The starting design was a 94-residue minibinder that lay with its second helix across the strands and loops of its target, a tyrosinase C-terminal domain-containing protein from Laccaria. Every structure and outcome here was computed, and nothing was measured in the lab.

Target sequence: MNFWDWTARIECEKYELGQSYTVIVFLGEVPEDPMDWLICPQFVGAHHAMVDSGRGPVLEEGFVHLSTAIAERSHLGSLEPKAVEPYLKKNLNWRVQKKDDSAAQLNSLEVCIFATRMIYPPDSHFPVPAEKRRFGSITHGRQGGCRSL

Starting binder: GLTIEEFAEKLAEKAEEIREKYKNKSAQAQYMLLVKQVSALVEDYVEKNGLEMEVFHKGNYPAIKVLDKDGKPLLEAEMQLKKDKPQPYIYLIQ

This is the structural model for those sequences.
Amino acid sequence: MNFWDWTARIECEKYELGQSYTVIVFLGEVPEDPMDWLICPQFVGAHHAMVDSGRGPVLEEGFVHLSTAIAERSHLGSLEPKAVEPYLKKNLNWRVQKKDDSAAQLNSLEVCIFATRMIYPPDSHFPVPAEKRRFGSITHGRQGGCRSL
Amino acid sequence: GLTIEEFAEKLAEKAEEIREKYKNKSAQAQYMLLVKQVSALVEDYVEKNGLEMEVFHKGNYPAIKVLDKDGKPLLEAEMQLKKDKPQPYIYLIQ
Repeated sequence: MNFWDWTARIECEKYELGQSYTVIVFLGEVPEDPMDWLICPQFVGAHHAMVDSGRGPVLEEGFVHLSTAIAERSHLGSLEPKAVEPYLKKNLNWRVQKKDDSAAQLNSLEVCIFATRMIYPPDSHFPVPAEKRRFGSITHGRQGGCRSL
Repeated sequence: GLTIEEFAEKLAEKAEEIREKYKNKSAQAQYMLLVKQVSALVEDYVEKNGLEMEVFHKGNYPAIKVLDKDGKPLLEAEMQLKKDKPQPYIYLIQ
């Protein structure tokens, strides 16, 4: 039995904003008011970067799991890449929120989508990864998207 | 300003406030609000009192230590998500 597991990888320069921030991931239309971002129905997950008084360059990396939200909200009937990729191109959004809840922009931000095909070995109750694929095209060309395809 | 003991109480009160205020939101939303707001309170406290903070992880979960000016740990805040419930742990360090 095979299934696909979808993840957004969030990468940026840790110290770019000089303060802590949250990268928030959504499926669907993002509310205009940043005060609603973490509590709106479109919210999927987030990565909070805790920033001390240090300085870069330091890679900040976080992950947001997408599979459950896609399965519950998309009505696709499948998590196969041919079905999910167009859905995410249309519906995936992200924003950066500062500690005071106001909006920010991270110029170094790259949100990149990965999908891993998972397999249950015949004698195992636990799935193992069979194939991991990078879907650079889902976010490429957008502010905060992948810089390469 | 607040003593470290009073600050620990403030953190515990904020965590309970988040739990009650956002109990109808997803576990992920509640957890991210806990992480964000506790972090902000710690950052503000250390700045105002001339202290330092150290960010680290307990397994996959973020955690923060408050340090005095000599680098001695005073308090640790851990923010975990277990059984779909955000679980804050606040420790005064001796």

At one end of the interface, the binder's Tyr22, Lys25, Ala29 and Leu33 covered a hydrophobic loop patch formed by the target's Leu38, Ile39 and Phe43. In the middle, binder Met32 and Val35 rested on target His48, while binder Lys36 reached the target's stretch from Gln97 to Asp101. Further along, the binder's Ser39, Val55, Pro62 and Ile64 surrounded target Met50, and binder Glu43 formed a salt bridge with target Lys99. Each mutant was built on the current lead, initially this design, and compared with it. All swaps were in the binder.

The first mutant combined Ser26 to Tyr with Ile64 to Trp, and it ranked worse. Ser26, in a loop, had only grazed target Phe43, and tyrosine found no lasting contact. On the second strand, tryptophan lay against target Met50 as isoleucine had. Neither large ring gained a new partner, and binder Lys36 lost its hydrogen bond to target Gln97, but the cost could not be assigned to either swap.

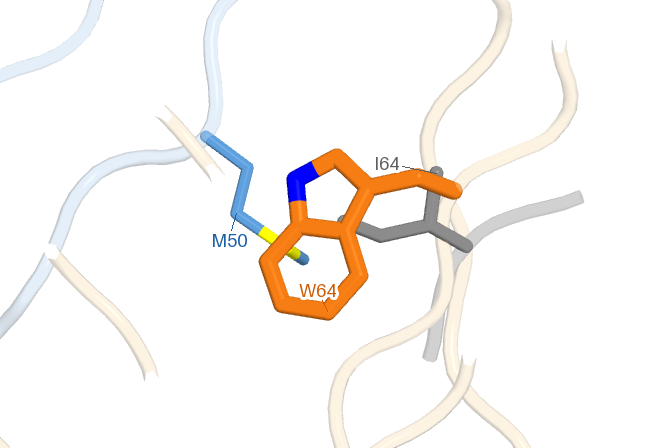
Ile64 to Trp beside target Met50, with the old side chain in gray, the new one in orange and the target's residues in blue. The close-ups each come from a single predicted structure, whose polar contacts are dashed; a bond that most other predictions lack is treated as absent in the text.

Lys25 to Arg together with Lys36 to Val also ranked worse. Arginine preserved the loop's contact with target Ile39, including the hydrogen bond to its backbone. Lys36 had hydrogen-bonded to the target's Gln97 and the backbone of Lys98, leaned on Lys99 and formed a salt bridge with Asp101. Short, uncharged valine kept only the contact with target His48. That loss was the likelier cause, although the swaps were not separated.

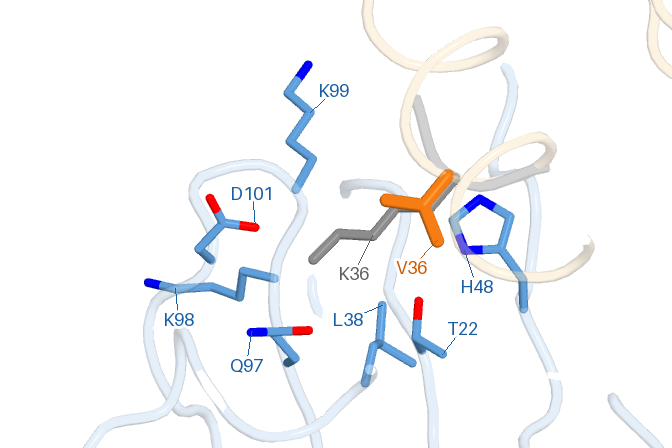
Lys36 to Val, with target residues including His48, Gln97, Lys98, Lys99 and Asp101.

On its own, Leu33 to Ser left the design ranking worse. Leucine had sat on target Leu38 from the second helix, whereas serine only brushed Leu38 and Ile39. A small polar group probably covered this greasy patch too poorly.

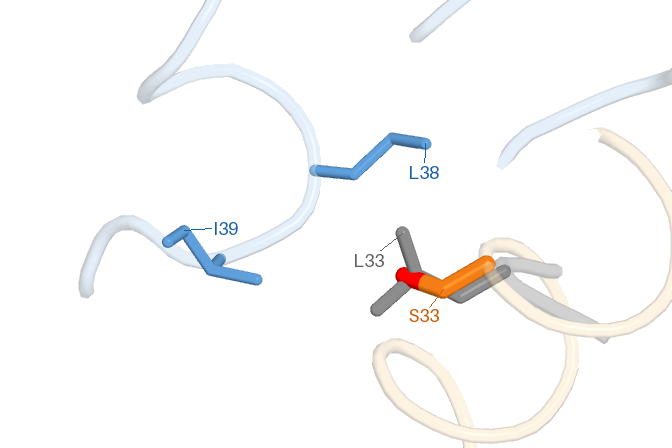
Leu33 to Ser near target Leu38 and Ile39.

Glu52 to Asp ranked about the same as the current lead. The glutamate, on the first strand, had no stable contact with the target, and the shorter aspartate just skimmed target Ser53. Little was at stake there, and the starting design stayed in place.

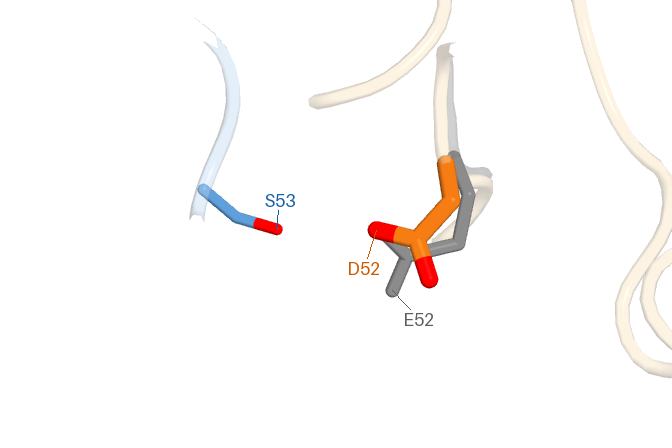
Glu52 to Asp near target Ser53.

Pairing Lys25 to Met with Leu33 to Lys produced a mutant that ranked far worse. Methionine still touched target Ile39 but had no amine to donate a hydrogen bond to its backbone. Lysine at 33 still lay on target Leu38, though it brought a charge to a hydrophobic surface. Binder Tyr22 also came away from Ile39, so both swaps may have unsettled this end of the interface.

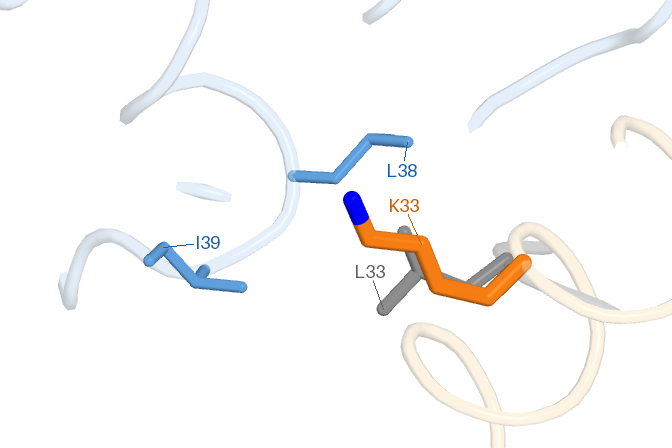
Leu33 to Lys beside target Leu38 and Ile39.

With Ser39 to Trp, the design ranked far worse. Both side chains contacted target Met50 from the second helix, and the only loss elsewhere was between binder Met32 and target His47. The contacts did not explain so large a drop, though a space suited to serine may have been too tight for an indole ring.

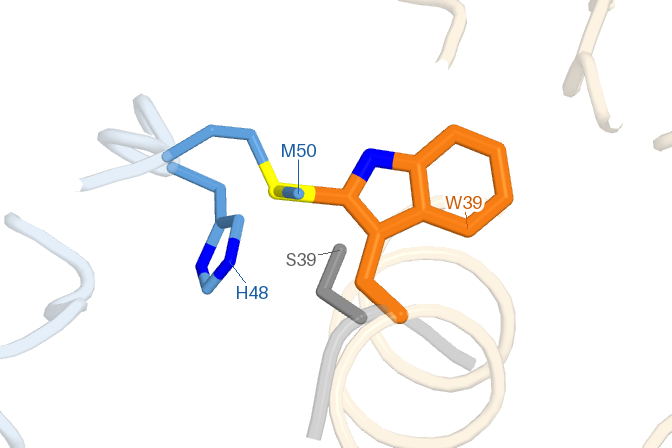
Ser39 to Trp, with target His48 and Met50.

Next came Lys25 to Met alone, which ranked worse. Contact with target Ile39 survived and the hydrogen bond to its backbone disappeared, suggesting that lysine's polar tip was useful. The drop was smaller than when Leu33 to Lys had accompanied it, so that swap had probably added a penalty of its own.

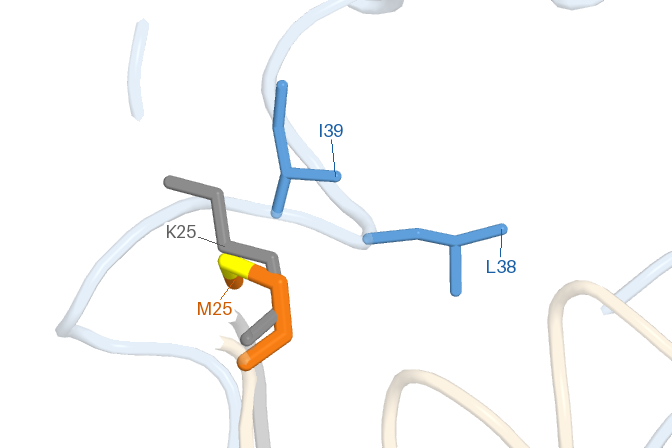
Lys25 to Met near target Leu38 and Ile39.

Val35 to Ile plus Val55 to Ala made no real difference to the ranking. Isoleucine stayed on target His48, and alanine on the first strand still reached target Met50. Both positions seemed to tolerate modest changes in aliphatic size, unless a gain at one hid a loss at the other. Neither swap was kept.

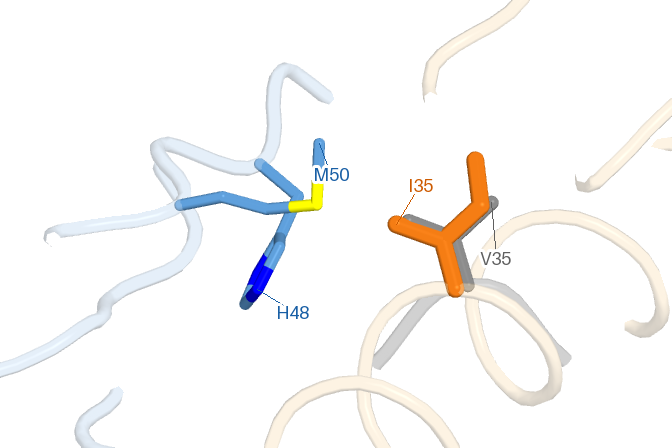
Val35 to Ile, with target His48 and Met50.

The single swap Met32 to Asp ranked better. From the second helix, methionine had lain across the target's Ala46, His47 and His48. Aspartate gave up His47, kept the other two, reached Phe43 and formed a hydrogen bond with His48. Binder Gln28 also settled onto Phe43, while binder Lys36 left His48. A carboxylate is a good acceptor for a histidine NH, and that directional bond plausibly suited the spot more than methionine's nonpolar contact. This mutant became the current lead.

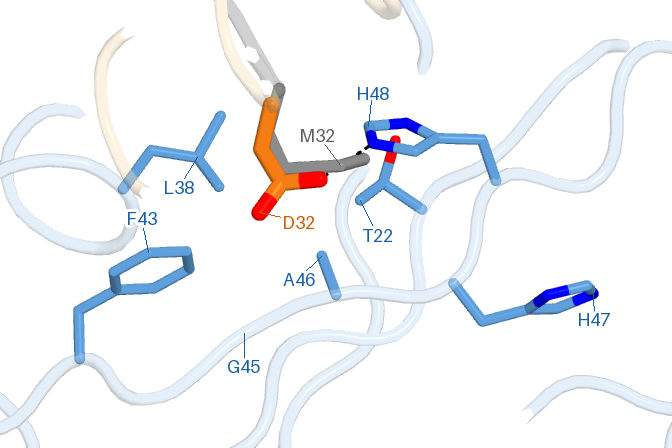
Met32 to Asp, with target residues including Phe43, Ala46, His47 and His48.

On that background, Glu52 to Leu left the ranking essentially unchanged. In the current lead, Glu52 hydrogen-bonded to target Ser53, which leucine merely grazed. The bond was apparently dispensable, perhaps because water could satisfy both partners just as well.

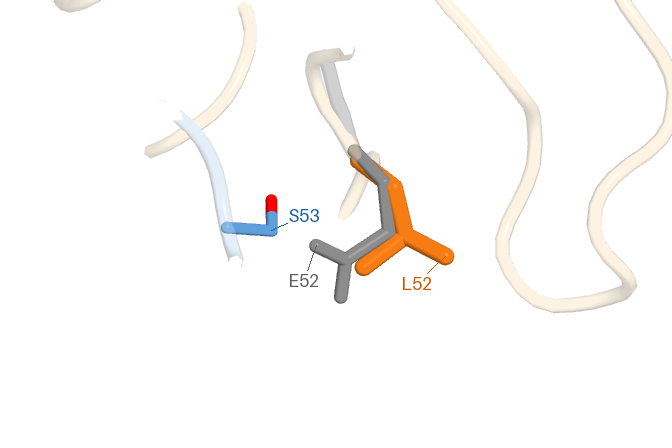
Glu52 to Leu near target Ser53.

The mutant carrying Lys36 to Glu and Glu43 to Gln ranked far worse. Glutamate at 36 lost lysine's whole polar network, lay against target Leu38 and put a negative charge close to target Asp101. Glutamine at 43 kept a hydrogen bond to target Ser20 and added one to the backbone of Val51, but could not maintain the salt bridge with Lys99. The binder's Ala40 and Asp44, which engaged Lys99 in the current lead, lost it too. Repulsion at 36 was a natural suspect, though the swaps were not tested apart.

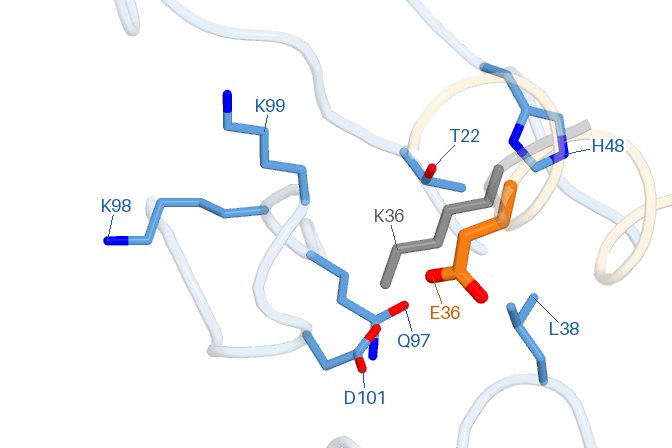
Lys36 to Glu, with target residues including Leu38, Gln97, Lys98, Lys99 and Asp101.

Two swaps on the first strand, Glu52 to Tyr and Val55 to Tyr, together ranked worse. Tyr52 lost the bond to target Ser53 and found nothing to replace it, while Tyr55 contacted target Met50 as valine had. Since leucine had shed the same bond harmlessly, ring bulk seemed the better explanation, possibly through crowding around Met50.

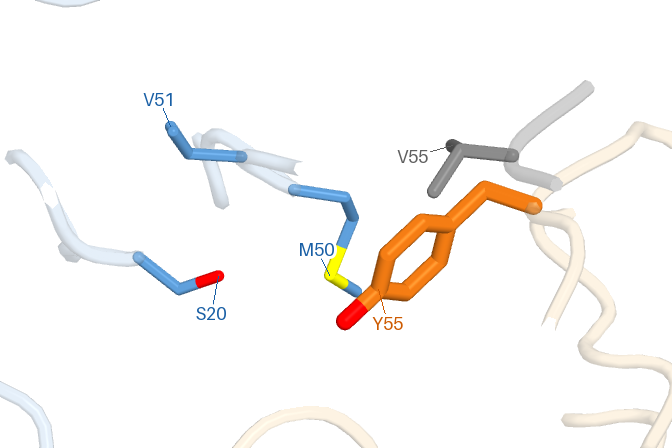
Val55 to Tyr, with target Ser20, Met50 and Val51.

Combining Tyr22 to Asp with Ala29 to Gly ranked far worse. Tyrosine, on the first helix, had covered target Ile39, and aspartate hardly reached it. Without alanine's methyl group, position 29 kept only glancing contact with target Leu38 and Phe43. Both swaps stripped cover from the hydrophobic patch, and glycine may also have loosened the second helix. Binder Lys36 also lost its hydrogen bonds to target Gln97 and Lys98, bonding to the Lys99 backbone instead.

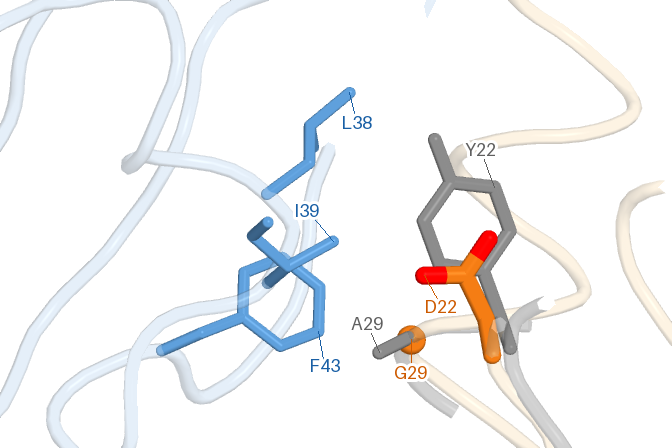
Ala29 to Gly and Tyr22 to Asp, with target Leu38, Ile39 and Phe43.

Ala29 to Phe alongside Lys36 to Tyr ranked far worse as well. Phenylalanine spread over the target's Leu38, Ile39 and Phe43, and tyrosine made hydrogen bonds to the Lys98 backbone and to Asp101. However, the salt bridge with Asp101 and the bond to Gln97 were gone, and the binder's Lys25, Gln28 and Ala40 lost their contacts with target Ile39, Phe43 and Lys99, respectively. The rings may have propped the helix away from the surface, gaining contacts at their neighbors' expense.

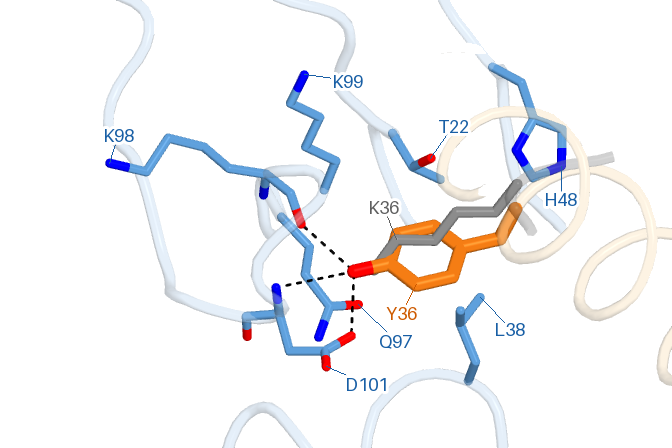
Lys36 to Tyr, with target residues including Leu38, Gln97, Lys98, Lys99 and Asp101.

A mutant with Ala29 to Ser and Glu43 to Arg ranked better. Serine kept alanine's contact with target Phe43, added Ile39 and hydrogen-bonded to the backbone of Leu38, supplying a polar group with little extra bulk. Arginine gave up glutamate's bonds to target Ser20 and Lys99, instead lying along target Asp52 and hydrogen-bonding to its backbone. Its positive charge may also have suited that acidic neighbor, and binder Asp44 still paired with Lys99. Either swap or both could have produced the gain, and both were carried forward.

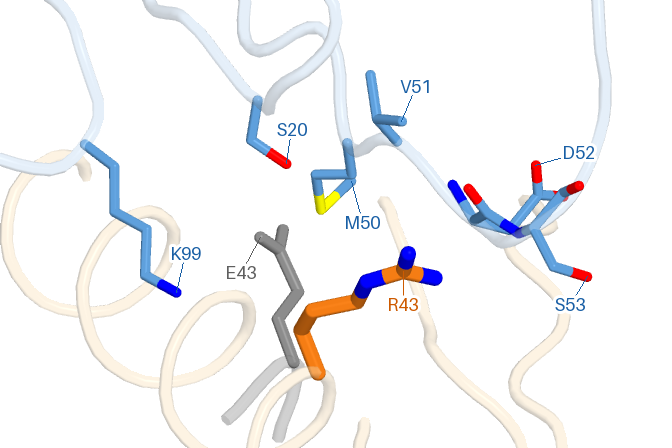
Glu43 to Arg, with target residues including Ser20, Asp52 and Lys99.

That mutant was the best design of the run. With Ala29 to Ser, Met32 to Asp and Glu43 to Arg, it ranked far better than the start and had a confidently predicted interface.

Final binder: GLTIEEFAEKLAEKAEEIREKYKNKSAQSQYDLLVKQVSALVRDYVEKNGLEMEVFHKGNYPAIKVLDKDGKPLLEAEMQLKKDKPQPYIYLIQ

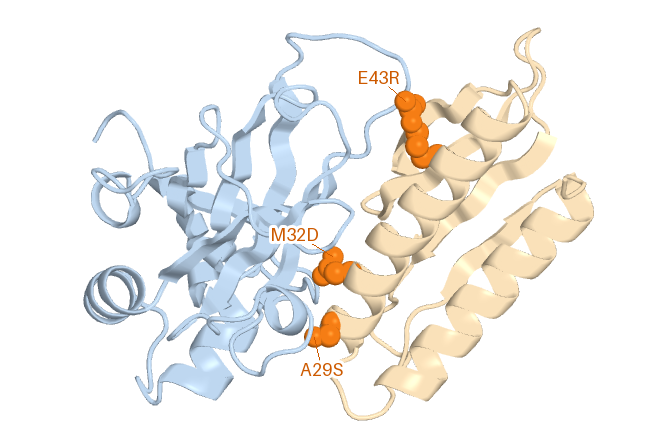
The whole final complex, with the target in pale blue, the binder in pale orange and the side chains that differ from the start as orange spheres.

Overall, the predictions favored a binder whose second helix carried the interface with well-placed polar groups. Aspartate at 32, facing target His48, was the one gain isolated by a single swap. Lysine at 36 suited the target's Gln97 to Asp101 stretch, and every mutant replacing it ranked lower, though each carried a second swap. Serine at 29 and arginine at 43 were favored as a pair, each bonding to the target's backbone, with binder Ala40 and Asp44 meeting target Lys99.

Over the target's Leu38, Ile39 and Phe43, the models preferred hydrophobic cover from leucine at 33 and probably tyrosine at 22. They also preferred lysine to methionine at 25, although its backbone hydrogen bond was absent from the final model. Around target His48 and Met50, they favored a small residue at 39 and aliphatic ones at 35, 55 and 64, while position 52 accepted glutamate, aspartate or leucine. The changes they argued against were large aromatic rings around Met50 or at 29 and 36, a negative charge facing Asp101, and thinner or charged replacements for the side chains covering the hydrophobic patch.